Scientist: The target is a Thoeris anti-defense 2-like domain-containing protein, or possibly one domain of it: MNFGQAIEALKMGKKVARKGWNGKGMFLWLKPAATIKAEWCKDPMLRAIAEKNGGEIPALGTICMFTAQKEILSGWLASQTDMLSEDWEEVTCIMI

The starting minibinder is: SRVIDEMIRLLDQGENAEIVAYEFMVMYEKRDKRIGELAREIYFRISYGGLSLEQAKELIREKLSQ

Predicted structure:
Amino acid sequence: MNFGQAIEALKMGKKVARKGWNGKGMFLWLKPAATIKAEWCKDPMLRAIAEKNGGEIPALGTICMFTAQKEILSGWLASQTDMLSEDWEEVTCIMI
Amino acid sequence: SRVIDEMIRLLDQGENAEIVAYEFMVMYEKRDKRIGELAREIYFRISYGGLSLEQAKELIREKLSQ
């Protein structure tokens, strides 16, 4: 699928990856927009902002990546190559 | 409770807790509001606050013993 189709899949809660990532276990998902509570926040800057805003703060949606190193990257940046690629696919097999 | 046992089983298998919570949130948000809302809270508490694996299991059991 193309990048536009990958974005629609992400909005539906699907996980996506490029075939060109060669099965390295990398995938994207969309952390949805949400009003988050100050008590959820370990980051002291974010907690302080949420506390000042009455105990919660609206957070915008963010595309995240599970990297080949098994790390979470919050705020994945698409390259122009990623945006123009047509080798996007849904990741359908987490062992459930 | 069957769904909860499956969620805990996946956590015990060493699956990433944030990803497990995300999958259950998406799967159940329209199928079982209680499970979907619990999974959503766990997802965000891990994502923003680093809720530990054991704390997540405790929260799951507490919320569903009501």

Colleague: The structures, and the verdicts on whether a substitution helps, hurts or leaves binding alone, are all computed rather than measured.

Scientist: What does Tyr22→Phe do? In the binder's second helix, this tyrosine touches the target's Gly13, Trp29 and Leu30, and hydrogen-bonds to Leu30's backbone.

Colleague: Predicted affinity is about the same, so the starting design remains the parent sequence. Phenylalanine keeps Gly13 and Trp29 but loses Leu30, suggesting that the hydroxyl is dispensable.

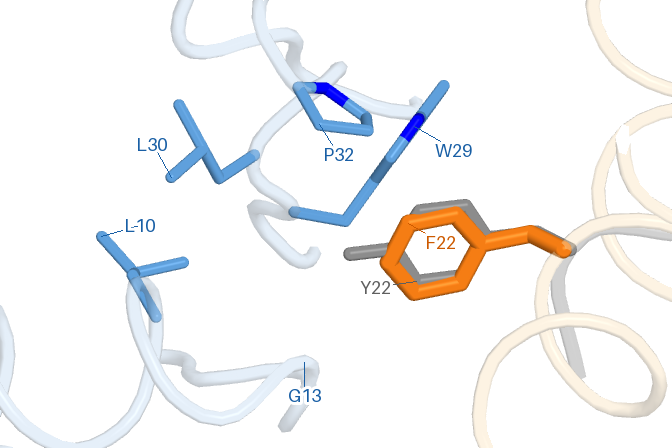
Tyr22→Phe near the target's Gly13, Trp29 and Leu30, with the old side chain gray, the new one orange and target residues blue. Throughout, dashed lines are the polar contacts of just the one model drawn; the text counts only contacts that most of the models share.

Scientist: And Glu23→Tyr + Arg45→Lys? Glu23 forms a salt bridge with the target's Lys15 and touches its Ile96, while Arg45, in the third helix, lies against its Trp40.

Colleague: The pair comes out behind in the prediction. Lys45 still meets Trp40, but Tyr23 rests on the target's Ile94 and cannot form the salt bridge. That loss is a plausible cause, though either substitution could contribute.

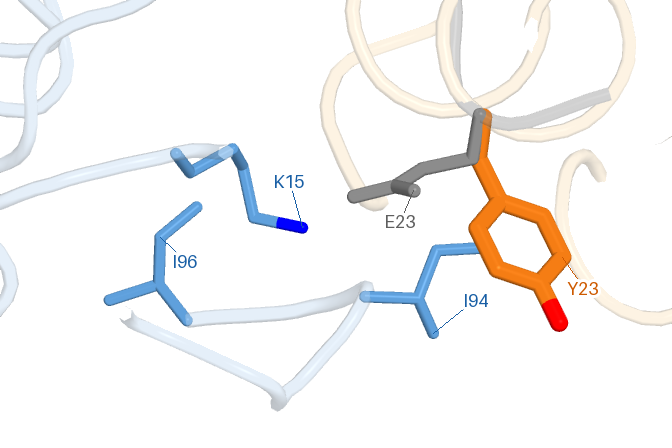
Glu23→Tyr with the target's Lys15, Ile94 and Ile96.

Scientist: What about Glu23→Leu alone, at that same salt bridge?

Colleague: It is predicted to bind more weakly. Leucine reaches the target's Lys15 but offers no opposite charge, and the Ile96 contact goes. The position seems to prefer an acidic side chain.

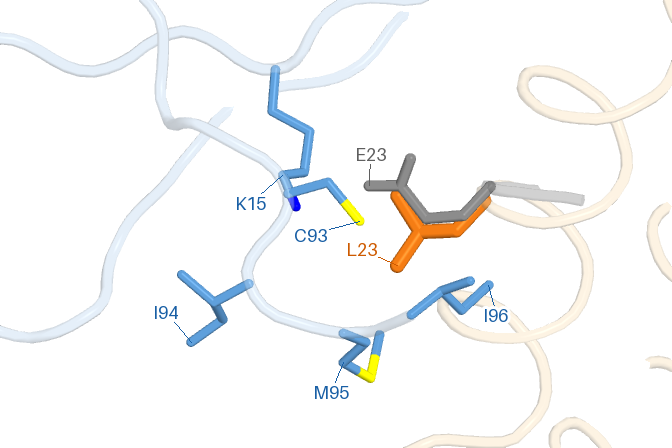
Glu23→Leu with the target's Lys15 and Cys93 through Ile96.

Scientist: How does Tyr48→Asn fare? This third-helix ring sits against the target's Lys31, Ile36, Cys41 and Leu46, with a backbone hydrogen bond to its Lys42.

Colleague: It is computed to be unfavorable. Asparagine retains only Cys41 and the backbone bond, and the binder's Tyr22 slips off the target's Gly13. A small polar side chain probably cannot cover this largely hydrophobic patch.

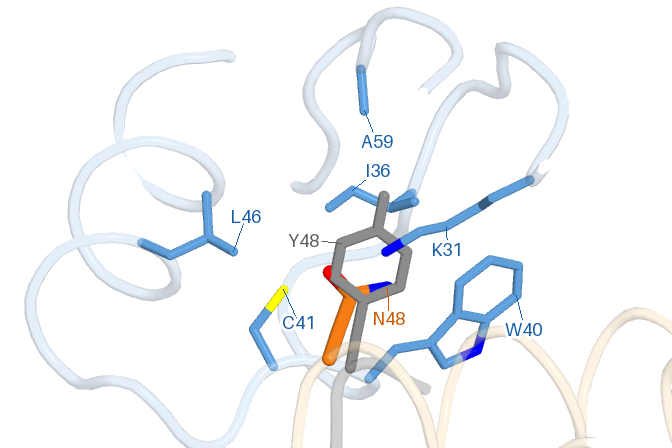
Tyr48→Asn with the target's Lys31, Ile36, Cys41 and Leu46.

Scientist: Take Leu10→Ala + Arg45→Gln + Tyr48→Phe. Leu10, in the first helix, touches the target's Ile96, Arg45 its Trp40, and Tyr48 that same patch.

Colleague: Predicted affinity is essentially level, and the parent sequence stays. Ala10 loses contact, Gln45 keeps Trp40, and Phe48 holds everything except Lys31. The binder's Glu15 also gains a salt bridge with the target's Lys70. Gains may mask losses, but the result fits position 48 needing a ring more than a hydroxyl.

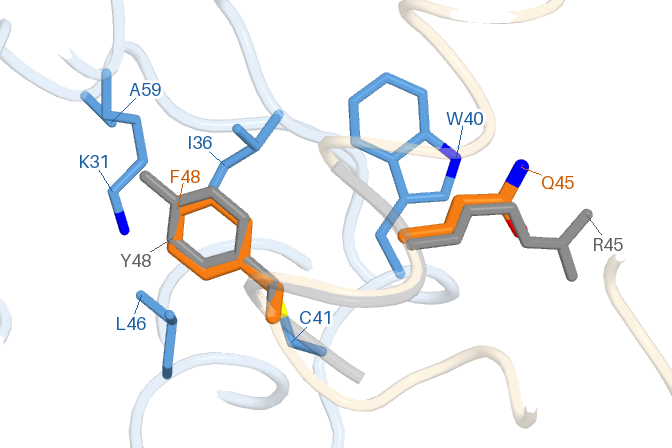
Tyr48→Phe and Arg45→Gln with the target's Ile36, Trp40, Cys41 and Leu46.

Scientist: What happens with Leu11→Ile? This first-helix leucine has no lasting contact with the target.

Colleague: The variant is expected to be a stronger binder and becomes the parent sequence. Isoleucine stays clear of the target too, and the binder's Met25 loses the target's Pro32. The contacts don't explain the gain.

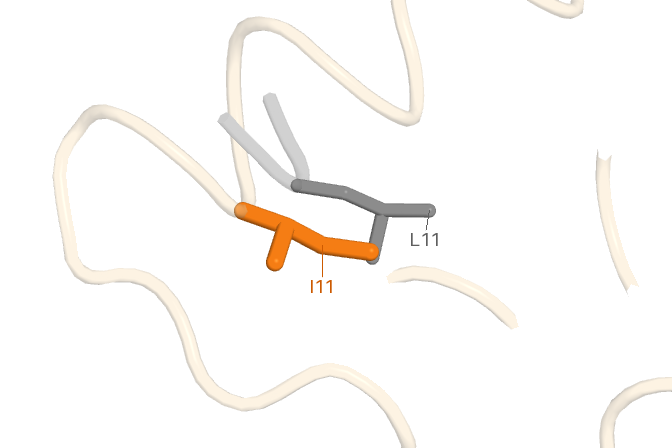
Leu11→Ile, with no target residue close enough to draw.

Scientist: And Ile19→Val? In the second helix, Ile19 nestles against the target's Phe27, Trp29 and Ile94.

Colleague: Predicted affinity is far lower. Valine merely grazes the target's Cys93, and the binder's Asn16 loses the target's Phe66. Though just one carbon smaller, valine apparently falls short of the aromatic rings that isoleucine reaches.

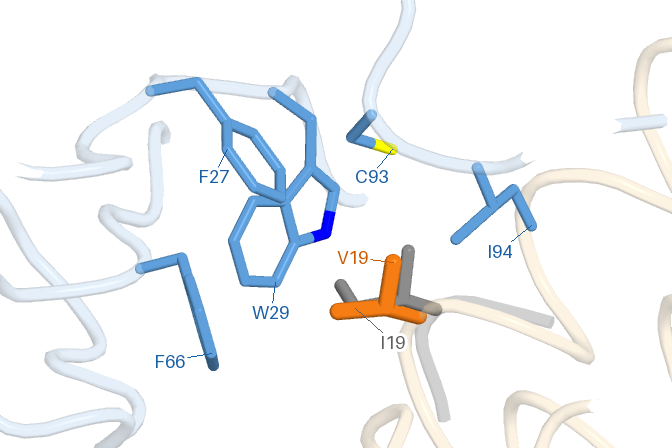
Ile19→Val with the target's Phe27, Trp29, Phe66, Cys93 and Ile94.

Scientist: What of Ser47→Thr, where a third-helix serine hydrogen-bonds to the target's Lys31?

Colleague: The prediction puts it behind. Threonine keeps the bond and adds packing against Lys31, so the contacts give no clear reason. Its branched side chain may suit the helix less well.

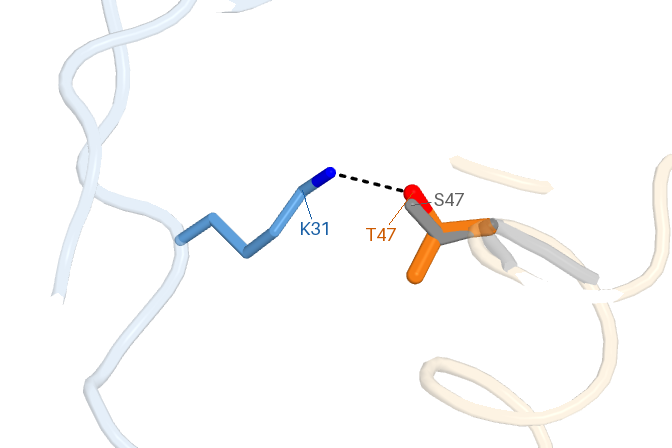
Ser47→Thr with the target's Lys31.

Scientist: How about Tyr43→Arg? This third-helix tyrosine hydrogen-bonds to the target's Trp29 and leans on its Lys31.

Colleague: It is expected to be a much weaker binder. No reliable bound arrangement emerges, so new contacts can't be read. Arginine removes the ring and would put positive charge near Lys31, and either could be costly.

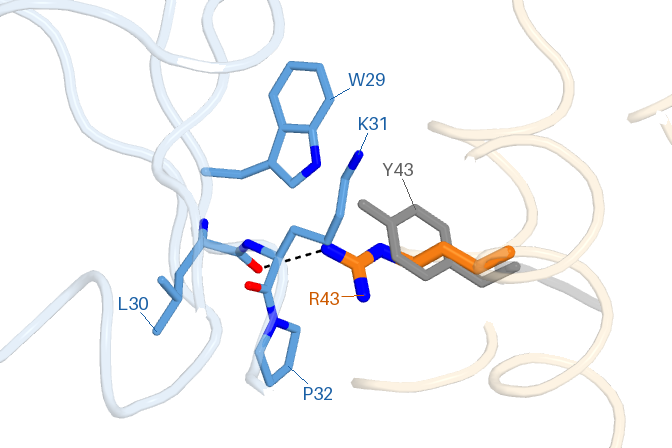
Tyr43→Arg with the target's Trp29 through Pro32.

Scientist: Consider Glu18→Tyr + Val26→Tyr + Gly50→Glu. In the second helix, Glu18 touches the target's Ile72 and Val26 its Gly13. Gly50, in a loop, just brushes its Lys42.

Colleague: Together they are computed to be strongly unfavorable. On the target, Tyr18 only skims Trp29, Tyr26 meets Met12 and Gly13 and hydrogen-bonds to Leu30's backbone, and Glu50 reaches Trp40. But the binder's Ile19 loses the target's Phe27 and Trp29. The added bulk may unseat the helix, though no single substitution can be blamed.

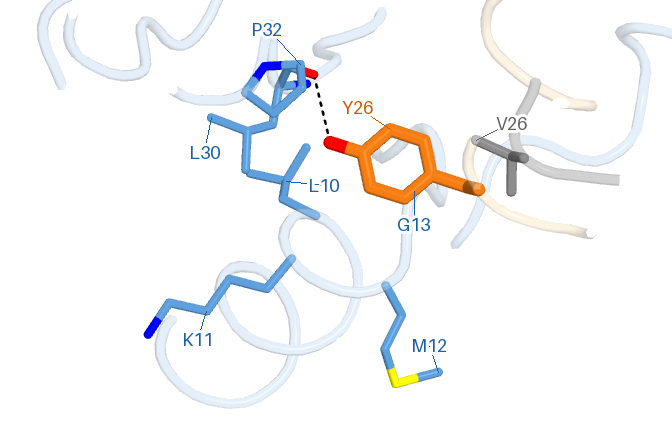
Val26→Tyr with the target's Met12, Gly13 and Leu30.

Scientist: And Glu18→Val + Tyr22→His + Gly49→Trp? Glu18 meets the target's Ile72, and Tyr22 its Gly13, Trp29 and Leu30. Gly49, ending the third helix, shares a backbone hydrogen bond with its Trp40.

Colleague: This comes out far behind in the prediction, with no trustworthy placement on the target. Tryptophan might obstruct the close backbone approach that glycine permits, and histidine is a smaller, more polar ring, but the effects can't be separated.

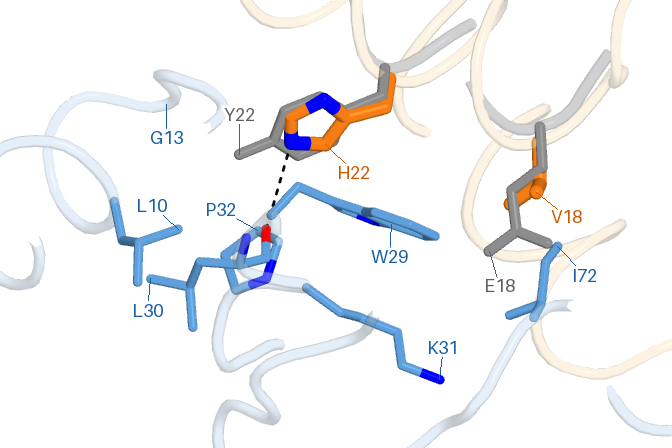
Tyr22→His and Glu18→Val with the target's Gly13, Trp29, Leu30 and Ile72.

Scientist: What about Glu15→Gln + Asn16→Asp + Glu23→Leu? The loop residues Glu15 and Asn16 touch the target's Ile94 and Phe66, respectively. Glu23 pairs with its Lys15 and also touches Ile94.

Colleague: The variant is predicted to bind much more weakly, and how it sits is uncertain. Glu23→Leu alone carries a smaller predicted penalty in the starting design, so the loop substitutions may add to it, perhaps by placing charge against Phe66.

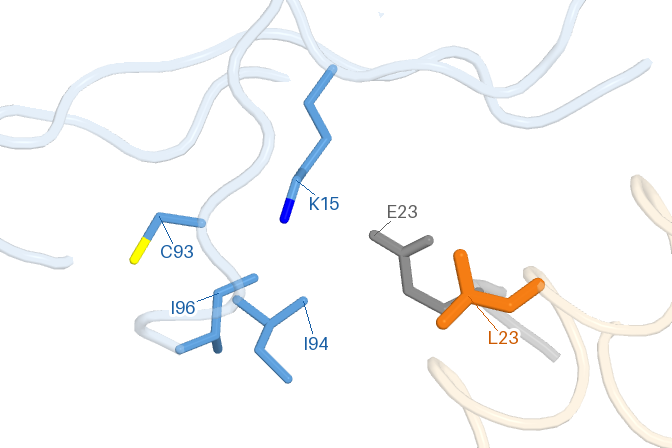
Glu23→Leu with the target's Lys15, Cys93, Ile94 and Ile96.

Scientist: How does Tyr22→Phe + Met27→Phe do? Tyr22 still contacts the target's Gly13, Trp29 and Leu30, and Met27, on the same helix, touches its Ile96.

Colleague: Predicted affinity is higher, and both substitutions enter the parent sequence. Phe22 keeps Gly13 and Trp29, the binder's Phe27 lies on Ile96, and its Met25 regains the target's Pro32. Since Tyr22→Phe is neutral in the starting design, a broader hydrophobic face at 27 may be what helps, though that substitution isn't tested alone.

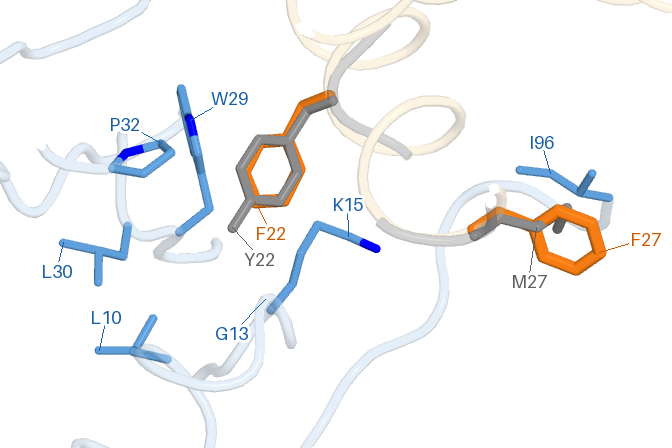
Tyr22→Phe and Met27→Phe with the target's Gly13, Trp29, Pro32 and Ile96.

Scientist: Then Phe22→Ile + Arg40→Met + Gly49→Met? Phe22 rests on the target's Gly13 and Trp29. In the third helix, Arg40 hydrogen-bonds to the backbone of the target's Ala33, and Gly49 to that of its Trp40.

Colleague: Expect a far weaker binder, for which no dependable complex is modelled. The substitutions remove a ring, a hydrogen-bonding side chain and a glycine at once. Crowding at 49 would fit the earlier tryptophan result, but both variants also alter position 22.

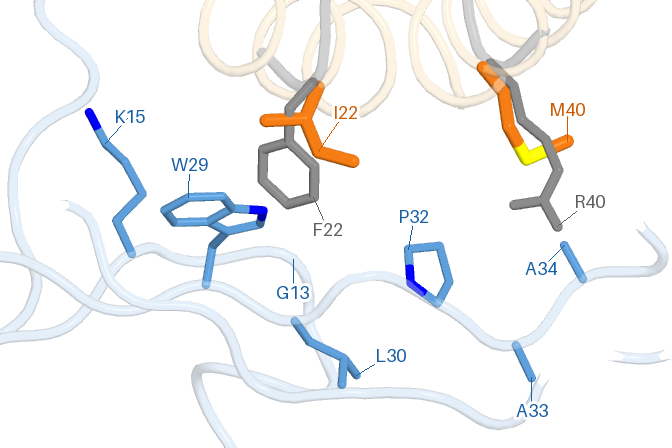
Phe22→Ile and Arg40→Met with the target's Gly13, Trp29 and Ala33.

Scientist: What does Glu62→Lys + Lys63→Leu do? Both sit in the fourth helix, without steady target contacts.

Colleague: Predicted binding hardly moves, and the parent sequence is unchanged. Neither new residue engages the target, which probably explains why even a charge reversal is tolerated.

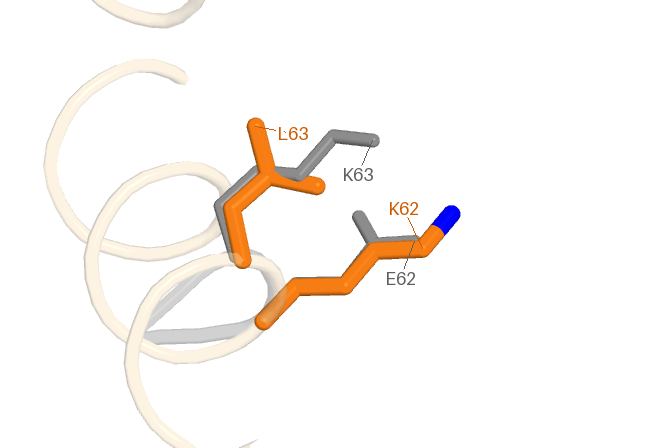
Glu62→Lys and Lys63→Leu, with no target residue within drawing range.

Scientist: And Met7→Leu, at a first-helix position that doesn't regularly touch the target?

Colleague: It is computed to be unfavorable. Leucine stays off the target as well, but the binder's Leu10 and Glu23 shift from the target's Ile94 to its Met95, and Arg40 loses its bond to the target's Ala33. Altered packing within the binder may be spreading to the interface.

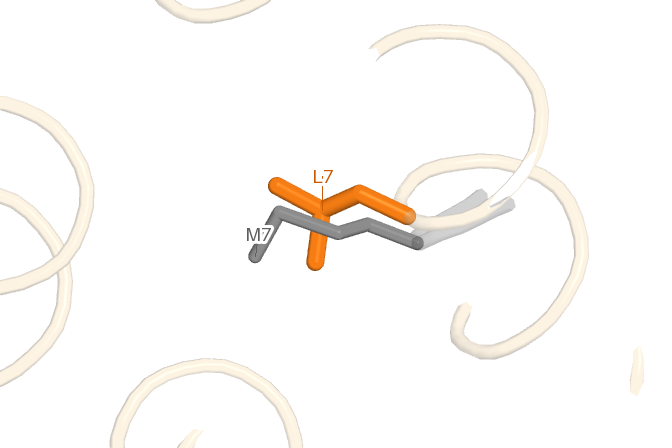
Met7→Leu, with no target residue near enough to show.

Scientist: How about Asp32→Asn + Ala39→Ile + Leu53→Ser? They lie in a loop, the third helix and the fourth, all without persistent target contacts.

Colleague: This set comes out ahead in the prediction and becomes the parent sequence. None of the new residues engages the target, but the binder's Glu23 gains backbone hydrogen bonds to the target's Ile94 and Met95, while some packing elsewhere is lost. The benefit seems indirect and can't be assigned to one substitution.

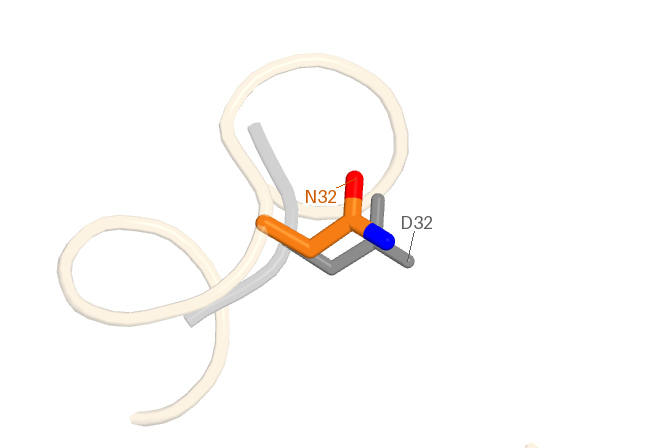
Asp32→Asn, with no target residue close enough to appear.

Scientist: What about Glu18→Tyr + Phe27→Met? Glu18 touches the target's Ile72, and the binder's Phe27 now rests on the target's Met95.

Colleague: Predicted affinity is much lower. Tyr18 meets the target's Trp29 and Ile72, and Met27 its Ile96. However, the binder's Asn16 loses the target's Phe66, and Glu23 loses its bond to Ile94. The Phe66 contact also vanishes in the other Tyr18 variant, hinting that bulk here displaces the neighboring loop, though losing the ring at 27 may matter too.

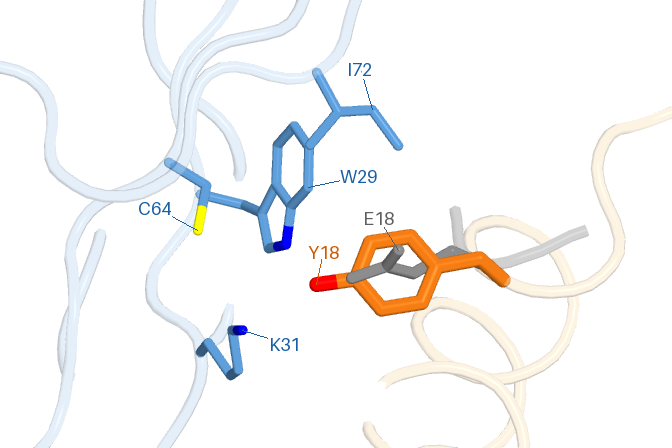
Glu18→Tyr with the target's Trp29, Lys31, Cys64 and Ile72.

Scientist: Which design is best overall?

Colleague: The one carrying Leu11→Ile + Tyr22→Phe + Met27→Phe + Asp32→Asn + Ala39→Ile + Leu53→Ser. It is predicted to bind far more tightly than the starting design, with a confidently modelled interface.

Its sequence is: SRVIDEMIRLIDQGENAEIVAFEFMVFYEKRNKRIGELIREIYFRISYGGLSSEQAKELIREKLSQ

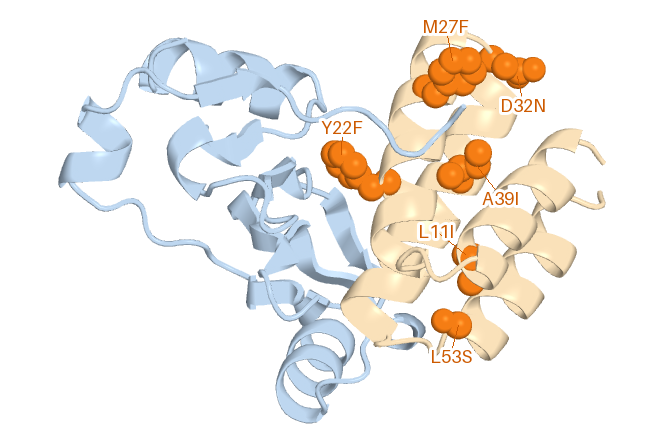
The whole final complex, with the target pale blue, the binder pale orange and side chains that differ from the start as orange spheres.

Scientist: So what does this target want from a binder?

Colleague: The predictions favor an interface carried by the second and third helices. The second supplies isoleucine at 19 against the target's Phe27 and Trp29, phenylalanine or tyrosine at 22 over its Gly13 and Trp29, and glutamate at 23 for its Lys15 and the backbone of Ile94 and Met95. Phenylalanine at 27, beside the target's Met95, probably helps.

On the third helix, they favor tyrosine at 43 and serine at 47 around the target's Lys31, and an aromatic ring at 48 on its Ile36 and Leu46. Phe44, never varied, covers the target's Pro32, Ala34 and Trp40. Positions off the interface also deserve attention, since they can move predicted affinity either way.

The predictions argue against shortening 19, removing the charge at 23, or placing arginine at 43, threonine at 47 or asparagine at 48. Tyrosine at 18 and bulky replacements for Gly49 look risky too, though that evidence comes only from combined substitutions.